The target is an LppP/LprE lipoprotein from Kocuria.

Target sequence: MNRTQLRDSVIAGAAASALLLGTGTAAHAADVAPPQNQPSQSCSDLTGEEAVSVWGALVLSADDSTELLDHADTSGYDRCADLSWIVVPHGGTASSANSVMLFHHGIYKGTATAEPQAFVPQIERIDDGSISITYRYLEGDEPNAAPQGRAESTFTWNDASDSVDHEGEFPPTA

Starting antibody Fv, with its heavy and light chains each numbered sequentially: VH: EVQLLESGGDLIQPGGSLRLSCAASGVTISKYLMSWVRQAPGKGLEWVSIIYKSGDTNYADSVKGRFTISRDNSKNTLYLQMHSLRAEDTAVYYCARLSLGLTMDVWGKGTTVTVSS VL: DIVMTQSPSFLSASVGDRVTITCRASQGIENPLAWYQQKPGKAPKLLIQAFGTLYSGVPSRFSGSGSGTEFTLTISSLQPEDFATYYCQQSFNRPLTFGQGTKVEIK

A model of the two together, with the target as the first chain:
Amino acid sequence: MNRTQLRDSVIAGAAASALLLGTGTAAHAADVAPPQNQPSQSCSDLTGEEAVSVWGALVLSADDSTELLDHADTSGYDRCADLSWIVVPHGGTASSANSVMLFHHGIYKGTATAEPQAFVPQIERIDDGSISITYRYLEGDEPNAAPQGRAESTFTWNDASDSVDHEGEFPPTA
Amino acid sequence: EVQLLESGGDLIQPGGSLRLSCAASGVTISKYLMSWVRQAPGKGLEWVSIIYKSGDTNYADSVKGRFTISRDNSKNTLYLQMHSLRAEDTAVYYCARLSLGLTMDVWGKGTTVTVSS
Amino acid sequence: DIVMTQSPSFLSASVGDRVTITCRASQGIENPLAWYQQKPGKAPKLLIQAFGTLYSGVPSRFSGSGSGTEFTLTISSLQPEDFATYYCQQSFNRPLTFGQGTKVEIK
Repeated sequence: MNRTQLRDSVIAGAAASALLLGTGTAAHAADVAPPQNQPSQSCSDLTGEEAVSVWGALVLSADDSTELLDHADTSGYDRCADLSWIVVPHGGTASSANSVMLFHHGIYKGTATAEPQAFVPQIERIDDGSISITYRYLEGDEPNAAPQGRAESTFTWNDASDSVDHEGEFPPTA
Repeated sequence: EVQLLESGGDLIQPGGSLRLSCAASGVTISKYLMSWVRQAPGKGLEWVSIIYKSGDTNYADSVKGRFTISRDNSKNTLYLQMHSLRAEDTAVYYCARLSLGLTMDVWGKGTTVTVSS
Repeated sequence: DIVMTQSPSFLSASVGDRVTITCRASQGIENPLAWYQQKPGKAPKLLIQAFGTLYSGVPSRFSGSGSGTEFTLTISSLQPEDFATYYCQQSFNRPLTFGQGTKVEIK
């Protein structure tokens, strides 16, 4: 299984914890399991820059250069918040896709969407465990730099499920 | 070819000061996270310090307050300024480039620091 | 600090043997473990990068696996140049920590 398949298996929430580990879907740890003896309420010591270095390649496709990680926007990362985020671009243009990485107490929990979405999303913090994401998309004759479509989603950390809950809409598929 | 070359290791008495250098070629070190890692004689590896692309730094507790990592981007050189040296600081000191997953994919050859009275 | 404990600390093996080295973390870690090889008098050399990725130029007889608290490095058919000390390293949280090492010697 290549890195792309592994990344595609890592999506938001506990379902993505089956990811990665060279390893099934995927299993990172044969599946991405929560840490054993979960330390309750501890903040990670990692910075946003370190978090990108540790987990950022998981959201890139096999064809993406890892140099794209140099352009990640870590301003939404908070190692102590119930929910925080990092935006990873998949290209250098206004319409390039972006992935939104989601974190709980600084630990990666998956992406907001299964696939990268065109345009840089607008992200606003609602509270310690909730964020609003406004996705943009092309609807008509507008220029690529000025998409008019909007889709709004809310993401909320769920302690009971150890995962991120989603409400709202994603951009139209295609 | 990326190369890292440490220098400045010496024999020094406890309480002394020393500055290690790591000259880099084939890579622009300001584009990477860079670390110092040390290895005491016959012992394993111990992370010492990291400098981020932003210039921010962090340290292992054993050296915090005594060691300072820095870089000079115009010389493409990483430094470790060491003060208040102790016998337990005796080690080979490596500089390393960090890569994907905070793994160290390029290492220098090491420079030896011996702290002995 | 996350303590990484390798086992065994020492093993003796013959060329051609399958060798397995275990690294156990003192708590669960989400992002994978790196593995390094070090020969006497030399700097460590990266073998397995995070995400189980074999580092460029490393022979395919090396592989890493594991999850949670237990990780393994496997050498499928030991070669003469593989006699060395092996270290695991976690990058889940600072400080970055290494296992104490596993020395692999010729039987």

Everything said here about structures and binding comes from computational prediction rather than measurement.

The complex formed by the target and the binder bearing light L33V is predicted to be tighter than that of the starting design. Neither leucine nor the shorter valine makes a steady target contact from this position in CDR-L1. The binder shifts on the target, however, and light Phe51 stops packing against target Val54. The contacts do not explain the gain, which may arise indirectly from the way the loop is supported. This variant becomes the working design.

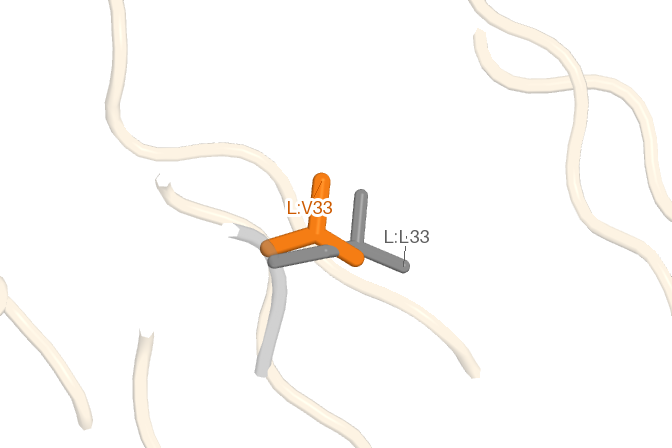
Light L33V, with no target residue near enough to draw; the close-ups show old side chains in gray, new ones in orange and target residues in blue. Dashes in these pictures mark polar contacts in a single prediction; some don't hold up in repeat predictions, and the text doesn't count them.

The binder is next altered by heavy S99R, and its predicted grip on the target is thereby loosened. Serine at this CDR-H3 position forms a hydrogen bond to target Ser53 through its backbone. Arginine keeps that bond and adds a salt bridge to target Asp70, while the binder moves and heavy Leu100 comes to rest against target Ala57. These apparently favorable additions do not account for the loss. Possibly the cost of accommodating a long, charged side chain outweighs them, and the serine is retained.

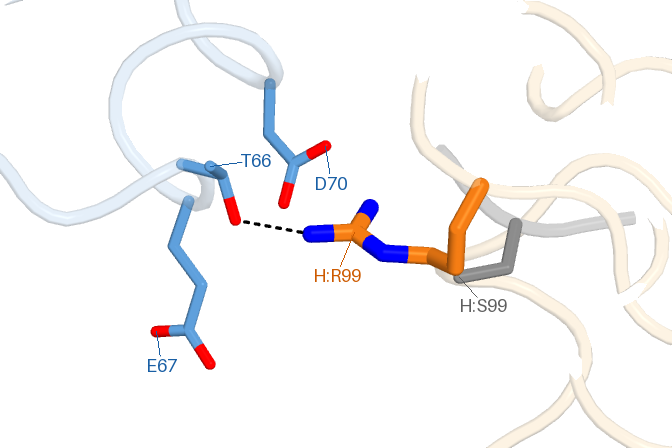
Heavy S99R beside target Thr66, Glu67 and Asp70.

With light S91I in place, modelled binding is much weaker than for the working design. The original serine in CDR-L3 only grazes target Leu46 and Val54, and with isoleucine the binder has no reliable placement on the target. Although these hydrophobic neighbors might seem to suit isoleucine, there may be too little room for its branched side chain. The substitution is dropped.

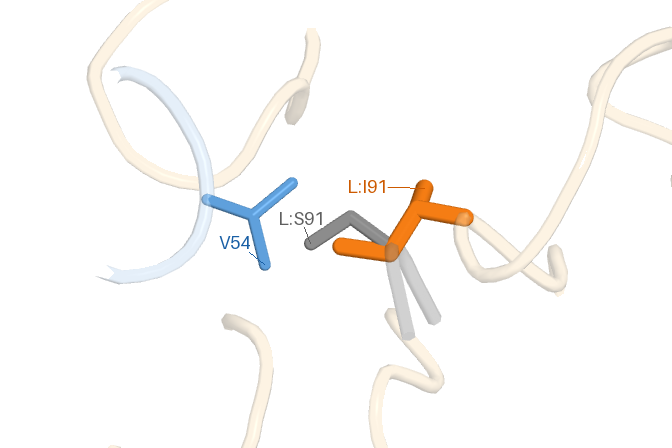
Light S91I near target Val54.

Heavy Y52L probably leaves the binder holding the target more tightly, according to the prediction. Tyrosine in CDR-H2 lies against target Thr47, Glu49 and Glu50 and forms a hydrogen bond with Glu50. Leucine gives up that bond but preserves the packing. Meanwhile, the backbone of heavy Ser54 gains a hydrogen bond to target Glu49, heavy Leu100 packs against target Ala57, and light Asn93 packs against target Asp45. The smaller side chain seems to let the surrounding loops settle more closely, and Y52L joins the working design.

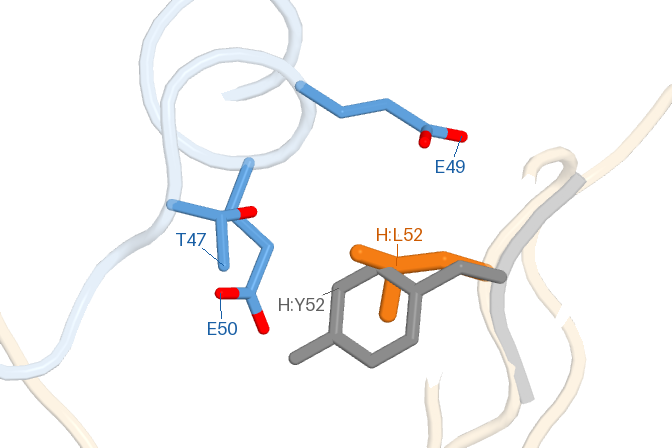
Heavy Y52L with target Thr47, Glu49 and Glu50.

In the model, the light G52L variant looks like neither a better nor a worse binder than the working design. This CDR-L2 position has no lasting contact with the target as either glycine or leucine. The added hydrophobic surface presumably finds nothing on the target to bury itself against, and the glycine stays.

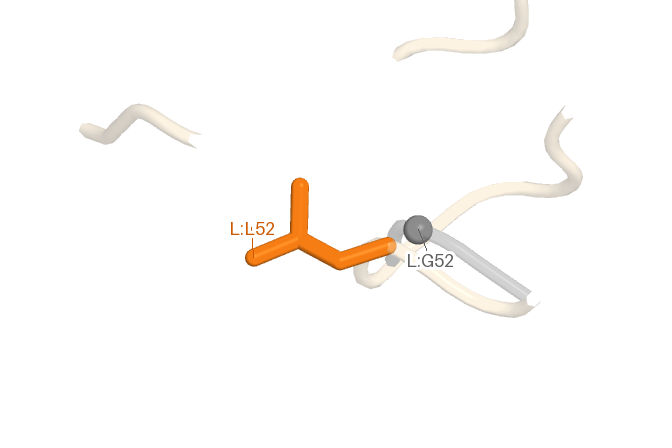
Light G52L, with no target residue close enough to be shown.

The complex formed with light N93K is expected to be far looser than with the working design. Asparagine in CDR-L3 hydrogen-bonds to target Ser44 and to the backbone of target Asp45, against which it also packs. Lysine merely brushes Asp45 and forms no salt bridge, despite the opposite charges. The binder shifts, so that light Glu30 meets target Ile107 and light Asn31 meets target Val54, while light Phe51 leaves target Trp55. A short amide able to both donate and accept hydrogen bonds appears to fit this target loop better than a long cation, so the asparagine is kept.

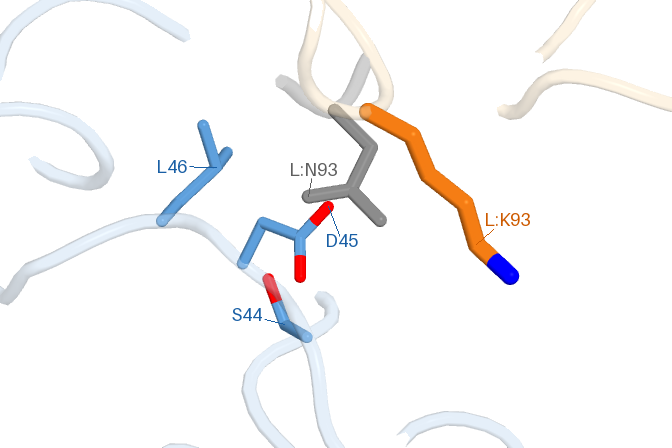
Light N93K alongside target Ser44, Asp45 and Leu46.

The binder is then altered by heavy N58H and light P32V together, which tightens its computed grip. In CDR-H2, histidine lightly touches target Thr47 and Glu50, where asparagine had no steady contact. In CDR-L1, valine packs against target Val54 as proline did, keeping a nonpolar partner for that side chain. Light Asn93 also gains a further hydrogen bond to target Asp45. The improvement cannot be assigned to either substitution alone, and both enter the working design.

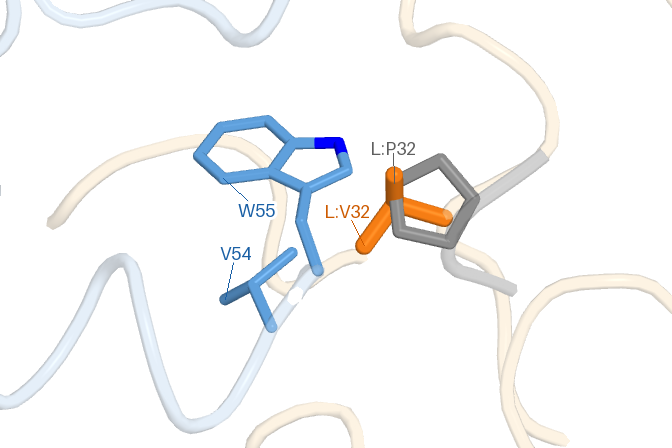
Light P32V next to target Val54 and Trp55.

With heavy I50L and heavy K53N in place, predicted binding is weaker than for the working design. Both lie in CDR-H2. Leucine at heavy position 50, like isoleucine, makes only marginal contact with target Glu50. Asparagine at heavy position 53 preserves the backbone hydrogen bond to target Glu49, but lacks the lysine's packing on that residue and its salt bridge to target Asp70. Light Asn93 also loses its recently gained bond to target Asp45. Removing a positive charge from this acidic patch is a plausible cause, though the pairing prevents a firm attribution. Neither substitution is kept.

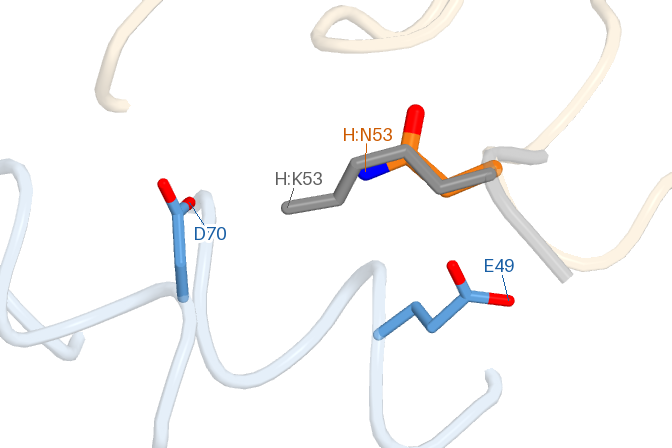
Heavy K53N with target Glu49 and Asp70.

Together, heavy L100Q and light N93S are predicted to leave the binder holding the target much less tightly. Heavy Leu100 in CDR-H3 packs against target Ala57, whereas the polar glutamine only skims target Ser53, Ala57 and Thr66. Serine at light position 93 still hydrogen-bonds to target Asp45, but loses the packing there and the bonds to its backbone and to target Ser44. Light Arg94 also ceases to pack against target Glu50. Either substitution could be responsible, since one thins a hydrophobic contact and the other a polar network, and both are discarded.

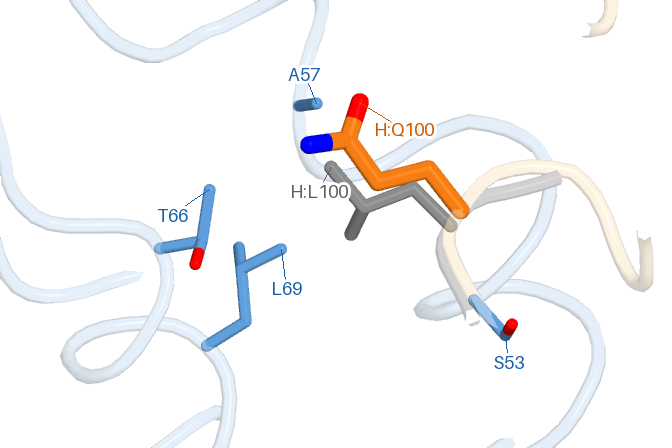
Heavy L100Q among target Ser53, Ala57, Thr66 and Leu69.

The variant combining heavy L102F and light V32T looks like a far worse binder in the prediction. In the working design, heavy Leu102 in CDR-H3 sits against target Glu50, Ser53 and Val54, and light Val32 also rests on target Val54. The variant yields no dependable pose from which to read new contacts. Phenylalanine may crowd the helix, or threonine may place a hydroxyl against a nonpolar surface, but these effects cannot be separated. The working design is unchanged.

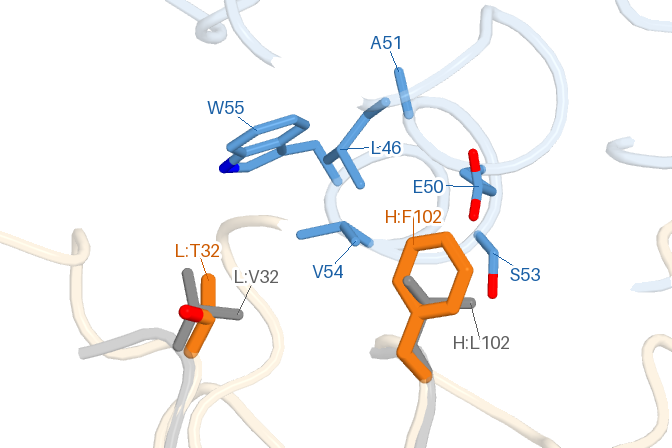
Heavy L102F and light V32T, overlaid on the earlier pose, with target Glu50, Ser53, Val54 and Trp55 among the residues drawn.

The complex bearing heavy L52W and light E30D is likely, on the model's evidence, to be much looser. Tryptophan packs only against target Glu50, abandoning the leucine's contacts with target Thr47 and Glu49. In CDR-L1, aspartate forms a hydrogen bond to target Trp55, where glutamate lay loosely by target Trp55, Ile107, Tyr108 and Lys109. The binder shifts, heavy Ser54 loses its hydrogen bonds to target Glu49, and light Asn93 loses a bond to target Asp45. A large ring displacing CDR-H2 would agree with the earlier benefit of leucine, although the aspartate may contribute. The pair is set aside.

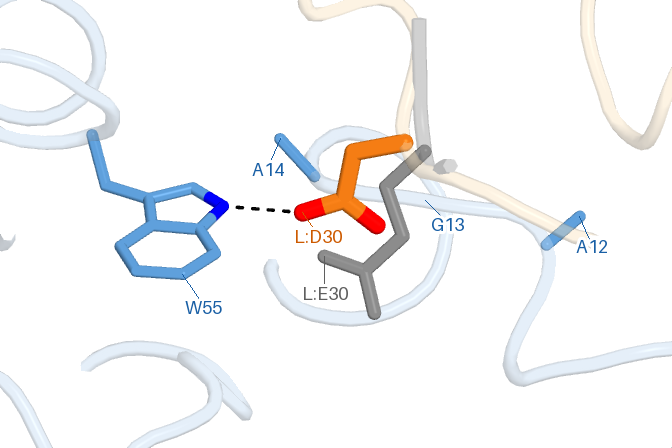
Light E30D with target Trp55, Ala12, Gly13 and Ala14.

When the binder is altered by heavy S99N, its expected grip stays about as it was. The backbone hydrogen bond to target Ser53 gives way to a faint contact, suggesting that this bond is dispensable. The position thus appears to tolerate a modest polar side chain better than the long arginine. Serine remains in the working design.

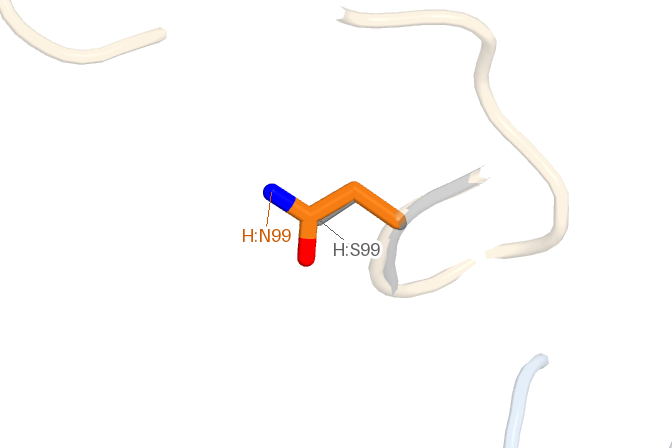
Heavy S99N, with no target residue within drawing range.

With heavy G101L and light F92N in place, computed binding is far weaker than for the working design. Heavy Gly101 in CDR-H3 forms a backbone-to-backbone hydrogen bond with target Ser53, and light Phe92 in CDR-L3 packs against target Trp55 and Ile107. The variant cannot be placed on the target with confidence. Asparagine would be a poor replacement for an aromatic ring on that hydrophobic patch, while leucine could constrain the heavy-chain loop. Neither effect is isolated, and both substitutions are rejected.

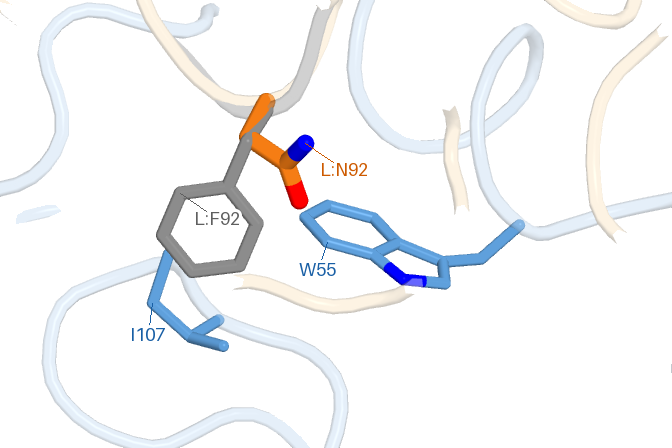
Light F92N, overlaid on the earlier pose, beside target Trp55 and Ile107.

Heavy L52Y probably leaves the binder attached far less tightly, as modelled. Leucine packs against target Thr47, Glu49 and Glu50, but restoring the original tyrosine leaves no trustworthy pose. Tyrosine did support a defined interface before heavy N58H and light P32V were introduced, so its cost seems to depend on the surrounding sequence. Together with the tryptophan variant, this suggests that large aromatic rings fit poorly here. Leucine is retained.

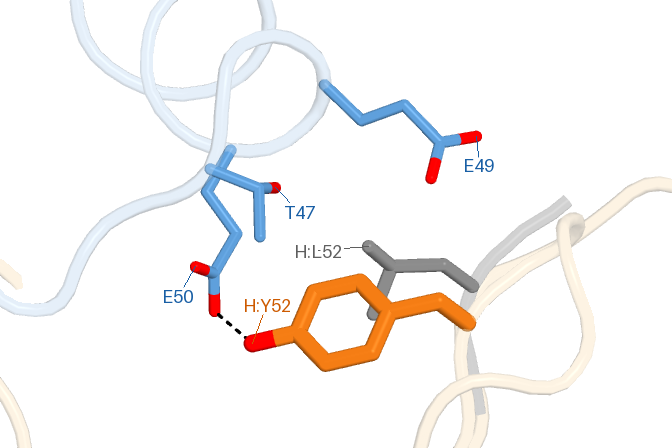
Heavy L52Y near target Thr47, Glu49 and Glu50.

The heavy G101F variant looks about equal to the working design in predicted binding. Phenylalanine preserves the backbone-to-backbone bond with target Ser53 and adds packing against target Leu6 and Ala57, while heavy Ser99 loses its bond to target Ser53. Glycine is therefore not essential, although it is kept. This tolerance of bulk points toward light F92N as the cause of the earlier paired loss, but only tentatively, since leucine and phenylalanine differ in shape.

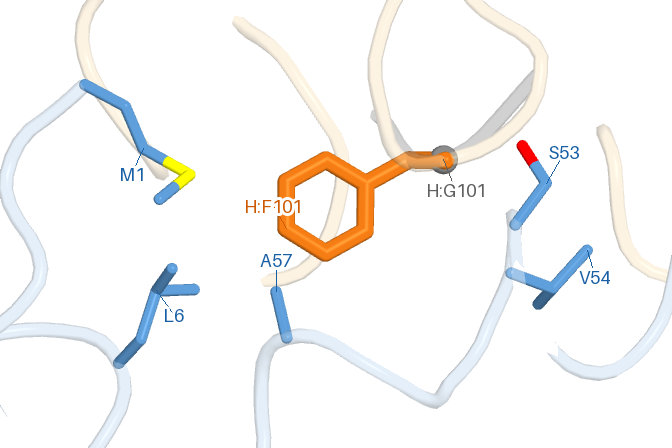
Heavy G101F with target Met1, Leu6, Ser53, Val54 and Ala57.

The best design carries heavy Y52L and N58H with light P32V and L33V. It has a confidently modelled interface and is predicted to bind far better than the starting design.

Final sequence: VH: EVQLLESGGDLIQPGGSLRLSCAASGVTISKYLMSWVRQAPGKGLEWVSIILKSGDTHYADSVKGRFTISRDNSKNTLYLQMHSLRAEDTAVYYCARLSLGLTMDVWGKGTTVTVSS VL: DIVMTQSPSFLSASVGDRVTITCRASQGIENVVAWYQQKPGKAPKLLIQAFGTLYSGVPSRFSGSGSGTEFTLTISSLQPEDFATYYCQQSFNRPLTFGQGTKVEIK

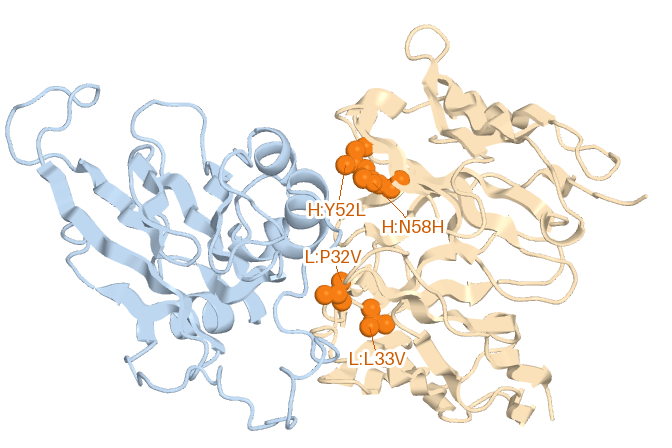
The whole final complex, with the target in pale blue, the binder in pale orange and the side chains that differ from the start as orange spheres.

The predictions favor a binder that covers the target's helical surface from Glu49 to Leu58 with well-fitted nonpolar side chains and secures its edges with polar ones. Leucines at heavy positions 33, 52, 100 and 102 and valine at light position 32 supply much of the packing, while light Phe51 and Phe92 cover target Trp55, Leu58 and Ile107. Among the polar contacts, heavy Lys53 pairs with target Asp70, light Arg94 pairs with target Glu50, and heavy Ser54 bonds to target Glu49. Light position 93 appears to need the short amide of asparagine for target Ser44 and Asp45. Heavy position 101 bonds to target Ser53 through its backbone and accepts either glycine or phenylalanine. Away from direct contact, valine is preferred to leucine at light position 33.

The same predictions argue against large aromatic rings at heavy position 52 and branched bulk at light position 91. Paired substitutions suggest, less firmly, that heavy Leu102 should not be enlarged and that heavy Leu100, light Val32 and light Phe92 should not be made polar. They also favor preserving the existing salt bridges over adding positive charge at heavy position 99 or light position 93, even though acidic target residues lie nearby.